The binder covers a helical surface of a rubrerythrin diiron-binding domain-containing protein from Geobacteraceae. Methionines and tyrosines give this surface its greasy character, with lysines and an aspartate among them.

Target: MSDMTDDMTKKVFLDVCAGIEKLCADLYHHYSTIYQDIPEAASLWKKTALEEENHQKQFELALRLWDETEFDVLNDSLKQAYTIQYKLMTFMNNIKSSKPDLLTAVSKAIEMEKKLAALHVNTALKFKEASMQDMFKALSEADNGHMADLQRYQSILSLPHCEMEG

Starting binder, a 74-residue minibinder: QTIEEFLEELKEIVREELKKNGGGLDDDQMFELMKMLHKRFMDFVGKFFNEDEEDEFEEFFDRLFEIFEENFLQ

The predicted pose of the binder on its target:
């Protein structure tokens, strides 16, 4: 593959990452709406959705300001990112026609945050620029923060006197 | 739409863009083409693959990437 194609692959990868953040934001906004009768859940989903929108904007800014950078491997990273994106799209399509129970929604979100954190750490290790490394490390830390918040809420939902609605 | 029909659609899009632009694309034109192909790809895979078909998706992705190399190396 030529140097021009390699540069295009880097740009496509950043665009896919922005798309992943948008899908996450859309999912969490959807959950905020359908669980609005549970204020704590709706608040958690909305807060997380707004953070994912900020992450999307960071990738979009990076893409607009893109200068030539050097990183080692793109094909496997691109495939990993596309795999996450397609699974999120498929999941979104499935839930539009139904309302999952809240514990299931929280559990699935925890699994998703684990995969995003892994993607971001693995990606950070492949960049040679400190700014890109720092960006992906910060995104992984944000994913871990989201996961911790969701796990705390999952524990609350699992208490014997706090039954799931529905 | 089958995988083969989708792959032929992508090849035709690339052929048409190259023909429209005299057989070559500058960097901006190439990036816009790649964004168009990406959108079509994601629209297709979101309808075609289930969440549990990761291996099938990865085989499809590898094949799509090979087609991309053929159209930009020739």
């Amino acid at each position: 593959m030529s140097d021009m194609t390699d540069d295009m692959t880097k740009k496509v990868f950043l665009d896919v990452c922005a798309g992943i953040e948008k899908l996450c934001a859309d999912l969490y906004h959807h959950y905020s709406t359908i669980y609005q009768d549970i204020p704590e859940a709706a608040s958690l989903w909305k807060k997380t959705a707004l953070e994912e929108e900020n992450h999307q904007k960071q990738f979009e800014l990076a893409l607009r300001l893109w200068d030539e950078t050097e990183f080692d491997v793109l094909n496997d990273s691109l495939k990993q990112a596309y795999t996450i994106q397609y699974k999120l799209m498929t999941f979104m399509n499935n839930i539009k026609s139904s309302k999952p129970d809240l514990l299931t929604a929280v559990s699935k979100a925890i699994e998703m945050e684990k995969k995003l954190a892994a993607l971001h750490v693995n990606t950070a290790l492949k960049f040679k620029e400190a700014s890109m490394q720092d960006m992906f490390k910060a995104l992984s830390e944000a994913d871990n923060g989201h996961m911790a918040d969701l796990q705390r809420y999952q524990s609350i939902l699992s208490l014997p006197h706090c039954e799931m609605e529905g | 739409q089958t995988i083969e029909e989708f792959l032929e659609e992508l090849k035709e899009i690339v052929r048409e863009e190259l023909k429209k632009n005299g057989g070559g694309l500058d960097d901006d034109q190439m990036f816009e083409l790649m964004k168009m192909l990406h959108k079509r790809f994601m629209d297709f895979v979101g309808k075609f693959f289930n969440e549990d078909e990761e291996d099938e998706f990865e085989e499809f992705f590898d094949r799509l990437f090979e087609i991309f190399e053929e159209n930009f190396l020739q």

All structures and outcomes here come from computer models, and none has been checked by experiment. Each variant is compared with the parent sequence, the best design up to that point. Swaps always refer to binder residues.

## Variant 1: position 38

His38, in the binder's second helix, lies against target Tyr82 and hydrogen-bonds to it. What does His38→Asp do?

Result: The variant ranks better and becomes the parent sequence. Asp38 keeps both interactions with Tyr82, although it brings a negative charge near target Asp15. A smaller hydrogen-bonding group may fit more easily, but the contacts do not clearly explain the gain.

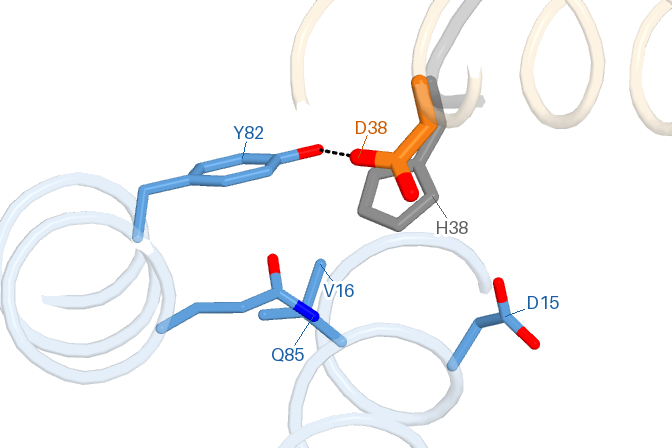
His38→Asp beside target Asp15, Val16, Tyr82 and Gln85, with the old side chain gray, the new one orange and target residues blue. Dashes in these pictures mark polar contacts in a single prediction; only those that persist from model to model count as bonds in the text.

## Variant 2: positions 51 and 57

Loop residue Glu51 touches target Tyr86 and Lys87 and pairs with Lys108, while Phe57, in the third helix, rests on target Tyr82, Thr83 and Tyr86. How does Glu51→Ile/Phe57→Met fare?

Result: Computed binding goes down sharply. No reliable arrangement of the complex emerges. Losing the charge, the ring or both could be responsible.

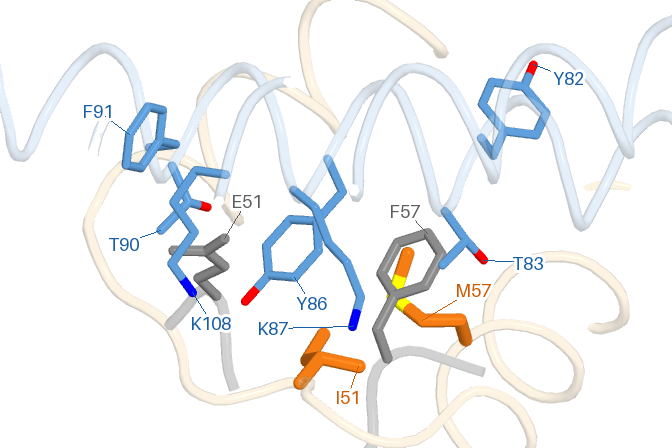
Glu51→Ile/Phe57→Met with target Tyr82, Thr83, Tyr86, Lys87 and Lys108.

## Variant 3: position 42

Met42, in the second helix, touches target Gln85 and Met89. What follows from Met42→Phe?

Result: This variant ranks far worse, and its placement on the target is uncertain. A rigid ring may be hard to accommodate in this parent, though there are no dependable contacts to show it.

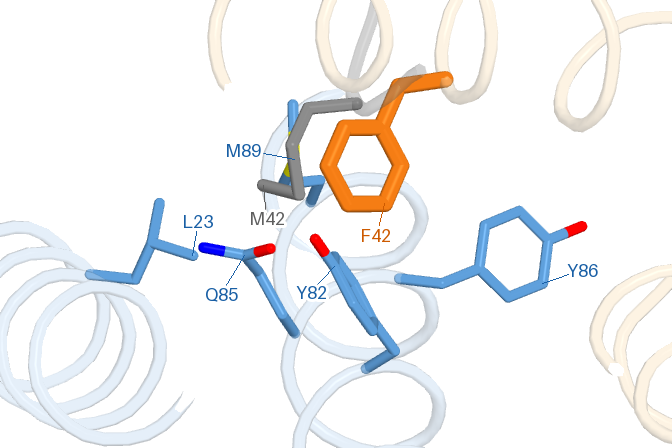
Met42→Phe near target Tyr82, Gln85, Tyr86 and Met89.

## Variant 4: position 62

Asp62, in the third helix, forms a salt bridge with target Lys79. What is the effect of Asp62→Gln?

Result: The swap is predicted to be strongly deleterious, leaving no trustworthy docked structure. Neutral glutamine cannot form a salt bridge, so the charge pair probably helps hold this helix in place.

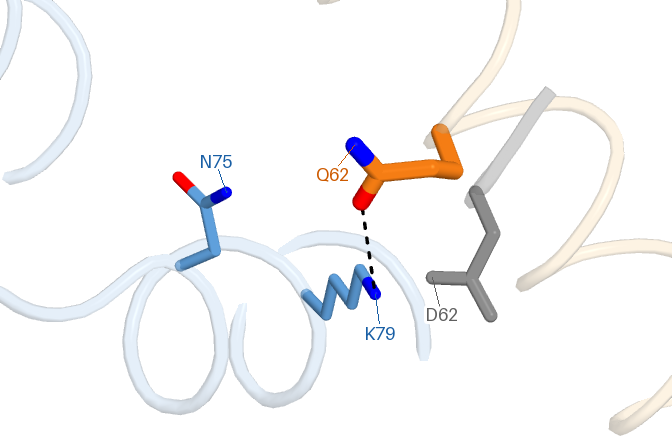
Asp62→Gln near target Asn75 and Lys79.

## Variant 5: positions 38 and 46

Asp38 hydrogen-bonds to target Tyr82 and sits near Asp15. Gly46, later in the same helix, makes a backbone hydrogen bond to target Asn93. What about Asp38→Asn/Gly46→Ile?

Result: The pair is predicted to boost binding, and both swaps are carried forward. Asn38 retains the Tyr82 interactions without a charge to repel Asp15. Ile46 trades the backbone bond for nonpolar contact with target Tyr86 and Met89. Either change could supply the benefit.

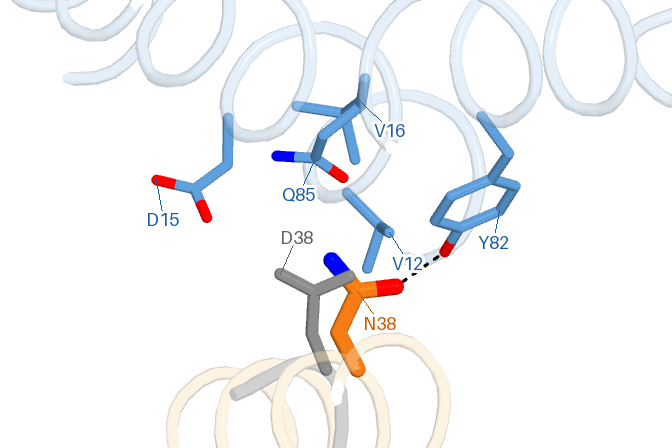
Asp38→Asn with target Val12, Asp15, Val16, Tyr82 and Gln85.

## Variant 6: positions 49 and 51

In the loop, Phe49 leans on target Tyr86, and Glu51 meets target Lys87, Thr90 and Phe91 while pairing with Lys108. What happens with Phe49→Gly/Glu51→Pro?

Result: The variant is far inferior by the score, and the model cannot place it with confidence. Removing a ring and a charge, while changing backbone flexibility at both sites, may disrupt the loop.

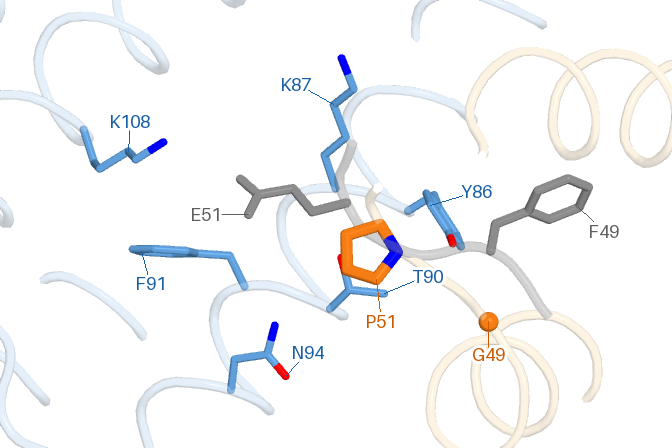
Phe49→Gly/Glu51→Pro near target Tyr86, Lys87, Thr90, Phe91 and Lys108.

## Variant 7: positions 42 and 58

Met42 now reaches target Tyr82, Gln85, Tyr86 and Met89, and Glu58, in the third helix, lies against target Lys79. Where does Met42→Val/Glu58→Gln rank?

Result: It ranks far worse. Val42 reaches only Met89, while Gln58 still touches Lys79 but has no charge to attract it. Valine is plausibly too short for this site, although the two effects cannot be separated.

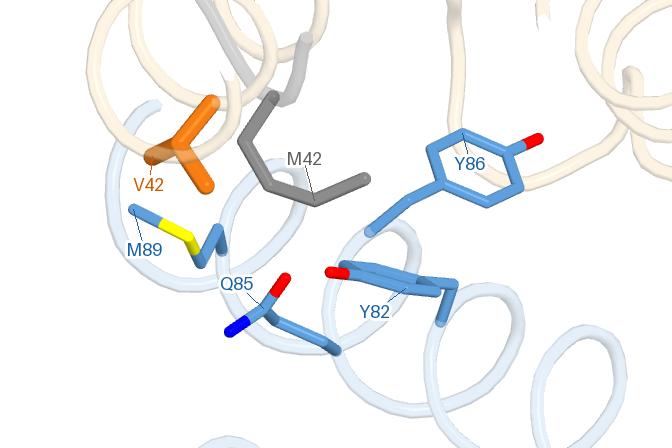
Met42→Val among target Tyr82, Gln85, Tyr86 and Met89.

## Variant 8: position 41

Phe41, in the second helix, sits against target Tyr82. What does Phe41→Ile change?

Result: Computed binding drops steeply. Ile41 has no consistent contact with the target. Hydrophobicity alone seems insufficient here, where the reach and flat face of a ring probably suit the tyrosine.

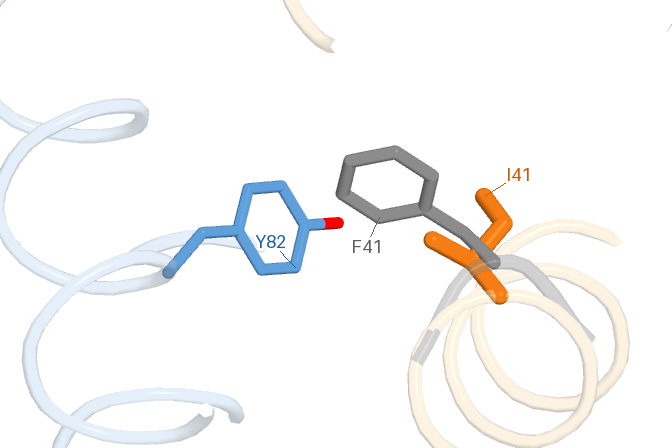
Phe41→Ile next to target Tyr82.

## Variant 9: position 51

Glu51 touches target Lys87, Thr90 and Phe91 and forms a salt bridge with Lys108. What does Glu51→Pro do alone?

Result: It is predicted to diminish binding. Pro51 makes no lasting contact, the binder shifts, and its residues 50, 53 and 54 lose backbone hydrogen bonds to target Tyr86. Proline may distort the loop as well as remove the charge. The setback is milder than in variant 6, suggesting that Phe49→Gly adds harm there.

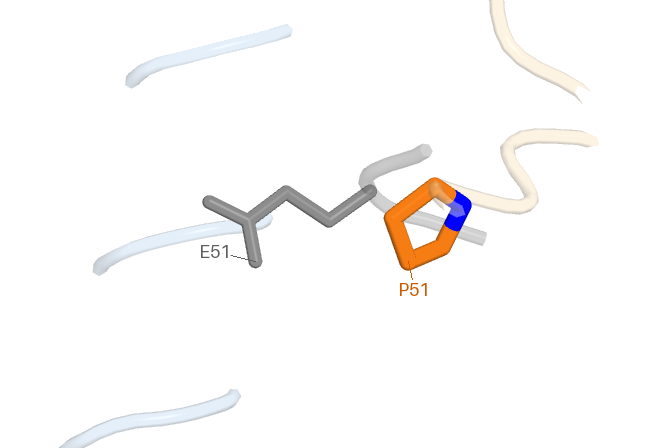
Glu51→Pro with the parent binder overlaid on the variant and no target residue near enough to draw.

## Variant 10: positions 49 and 50

Phe49 rests on target Tyr86, and Asn50 makes a backbone hydrogen bond to the same residue. How does Phe49→Tyr/Asn50→Phe compare?

Result: It is inferior by the score. Tyr49 keeps Tyr86 and adds target Thr90, but Phe50 finds no stable partner. Binder residues 53 and 54 also lose their backbone bonds to Tyr86. The loop's shape may depend on asparagine, though neither swap is isolated.

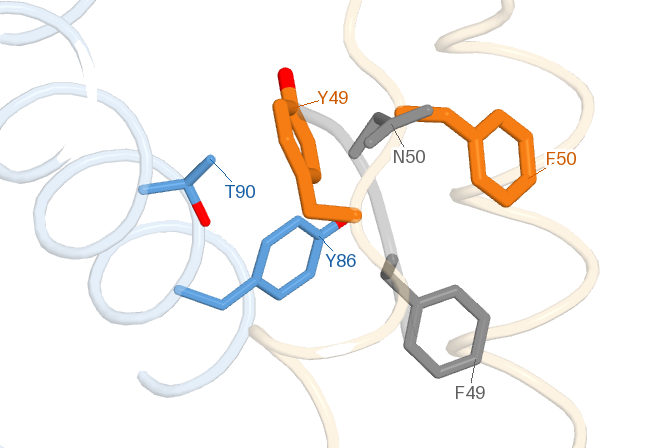
Phe49→Tyr/Asn50→Phe beside target Tyr86 and Thr90.

## Variant 11: positions 50 and 62

Asn50 has its backbone bond to target Tyr86, and Asp62 its salt bridge to target Lys79. What comes of Asn50→Phe/Asp62→Asn?

Result: The combination is predicted to be highly deleterious, and no convincing complex is modelled. Asparagine preserves aspartate's size without its charge, so the outcome fits the lesson suggested by variant 4, but Phe50 may share the blame.

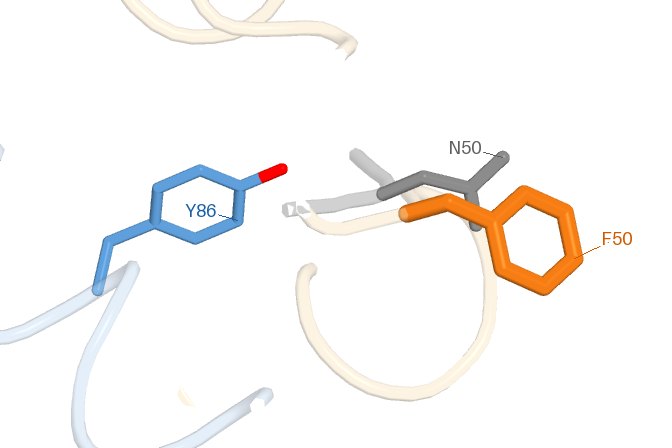
Asn50→Phe near target Tyr86.

## Variant 12: position 54

Glu54, early in the third helix, touches target Thr83, makes a backbone hydrogen bond with Tyr86, and pairs with Lys87 and Lys115. What is the outcome of Glu54→Ala?

Result: Computed binding falls a long way, and the binder's position becomes unreliable. Alanine suits helices, so the likelier cause is the loss of a long acidic side chain facing the lysines.

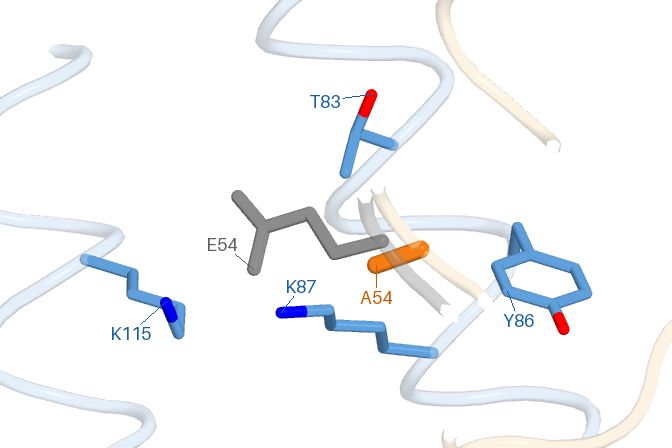
Glu54→Ala with target Thr83, Tyr86, Lys87 and Lys115.

## Variant 13: position 42

Met42 contacts target Tyr82, Gln85, Tyr86 and Met89. How does Met42→Phe fare in a parent carrying Asn38 and Ile46?

Result: It ranks better and is kept. Phe42 touches the same residues, perhaps filling the space between them more fully. The identical swap ranks far worse in variant 3, where positions 38 and 46 hold aspartate and glycine. These neighbors lie one helical turn to either side, and changing one or both apparently lets the ring fit.

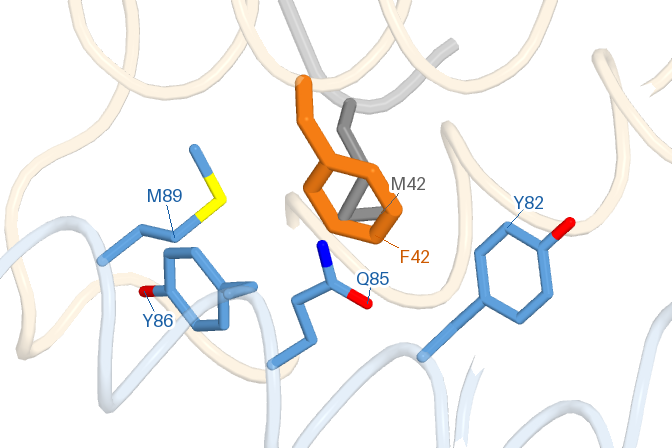
Met42→Phe among target Tyr82, Gln85, Tyr86 and Met89.

## Variant 14: position 61

Phe61, in the third helix, nestles against target Leu78, Lys79 and Tyr82. What does Phe61→Trp bring?

Result: The swap is predicted to diminish binding. Trp61 finds no additional partner, and binder Glu54 loses its backbone bond to target Tyr86. The bulkier ring may nudge the helix out of position.

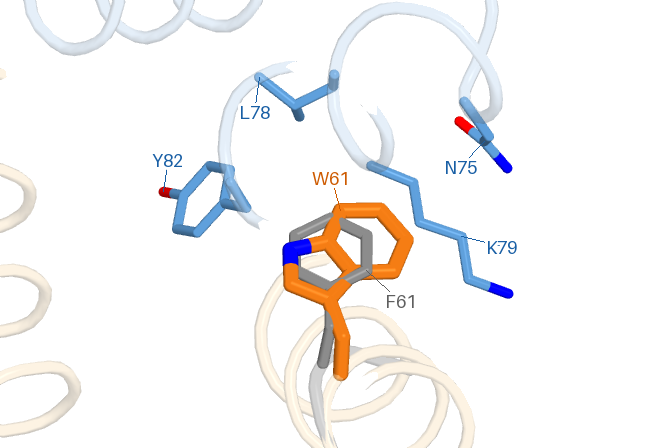
Phe61→Trp with target Asn75, Leu78, Lys79 and Tyr82.

## Variant 15: positions 35 and 45

In the second helix, Lys35 touches target Asp15 and Val45 touches target Tyr86. What is predicted for Lys35→Arg/Val45→Ser?

Result: The pair is predicted to be beneficial and joins the parent sequence. Arg35 forms a salt bridge with Asp15, and the smaller Ser45 stays against Tyr86. Elsewhere, binder Ile46 gains contact with Tyr86 and Glu58 hydrogen-bonds to target Thr83, while Glu51 loses contacts. The salt bridge is an appealing explanation, but neither swap is tried alone.

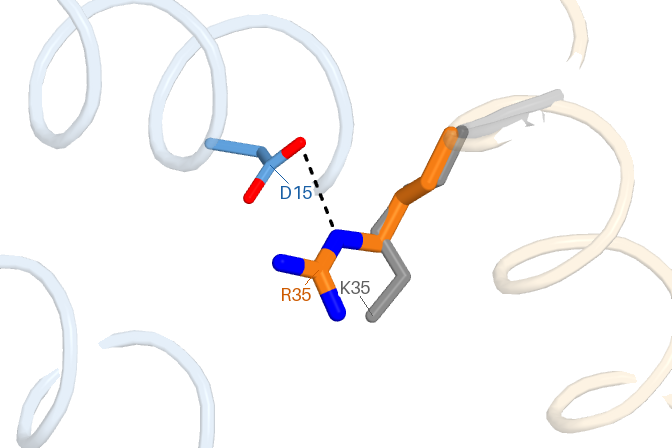
Lys35→Arg beside target Asp15.

## Variant 16: position 57

Phe57 spans target Tyr82, Thr83 and Tyr86. How does Phe57→Met perform by itself?

Result: It is far inferior by the score. Met57 retains only Tyr86, and binder Phe41 also loses touch with Tyr82. The broad ring appears to support the packing around both tyrosines, so this swap could account for much of the drop in variant 2.

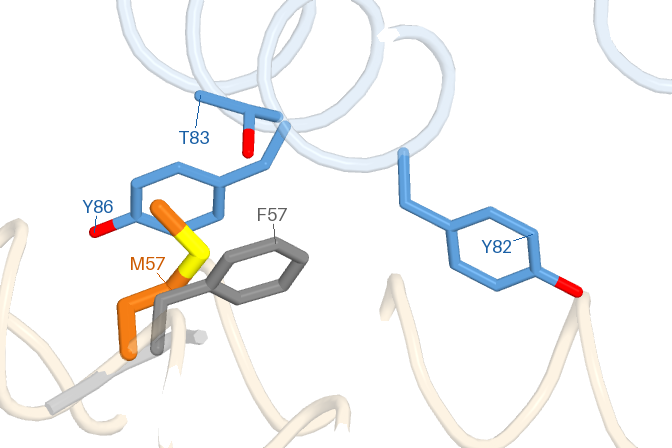
Phe57→Met against target Tyr82, Thr83 and Tyr86.

## Variant 17: position 27

Asp27, early in the second helix, touches target Met4. What does Asp27→Glu do?

Result: The swap is predicted to be roughly neutral and is not kept. Glu27 touches target Met8 instead and approaches the negative charge of Asp7. These changes may offset each other, or may matter little at the edge of the interface.

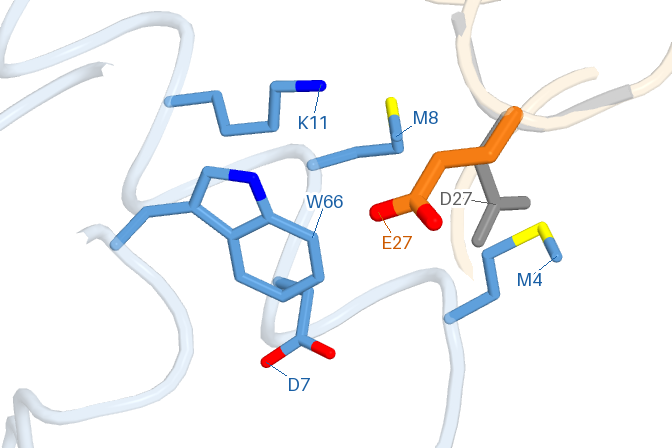
Asp27→Glu near target Met4, Asp7, Met8 and Lys11.

## The design and its target

The best design is variant 15, which differs from the start by Lys35→Arg/His38→Asn/Met42→Phe/Val45→Ser/Gly46→Ile. It ranks far better than the start, and its interface is predicted with confidence.

Final binder: QTIEEFLEELKEIVREELKKNGGGLDDDQMFELMRMLNKRFFDFSIKFFNEDEEDEFEEFFDRLFEIFEENFLQ

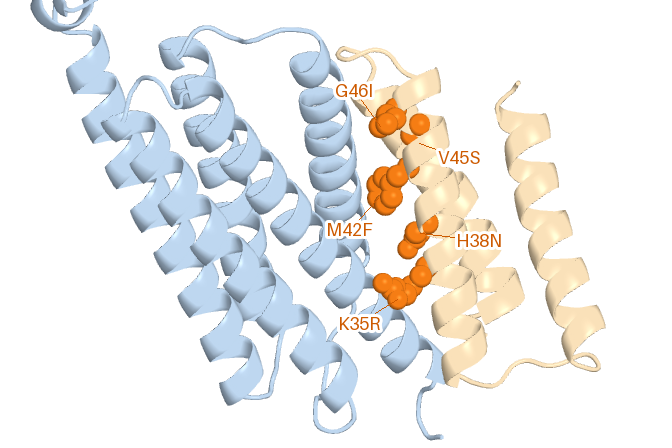
The final complex, with the target pale blue, the binder pale orange and side chains that differ from the start as orange spheres.

The predictions favor a binder that surrounds target Tyr82 and Tyr86 with phenylalanines. These belong at binder positions 41, 57 and 61, probably at 49, and at 42 when Asn38 and Ile46 flank it. Position 38 suits a small polar group that hydrogen-bonds to Tyr82. Binder Met30, Phe31 and Met34 cover the nonpolar patch around target Met4, Met8 and Val12, though no variant probes them.

Around this core, the models favor complementary charges: Glu54 facing target Lys87, Asp62 facing Lys79 and, less certainly, Arg35 facing Asp15. They argue against neutralizing those acids, replacing the rings at 41 or 57 with aliphatic side chains, or enlarging 61 to tryptophan. In the loop, Pro51 ranks worse, as do both variants containing Phe50. Position 42 adds a caution: a side chain that ranks poorly in one sequence can rank well once its neighbors change.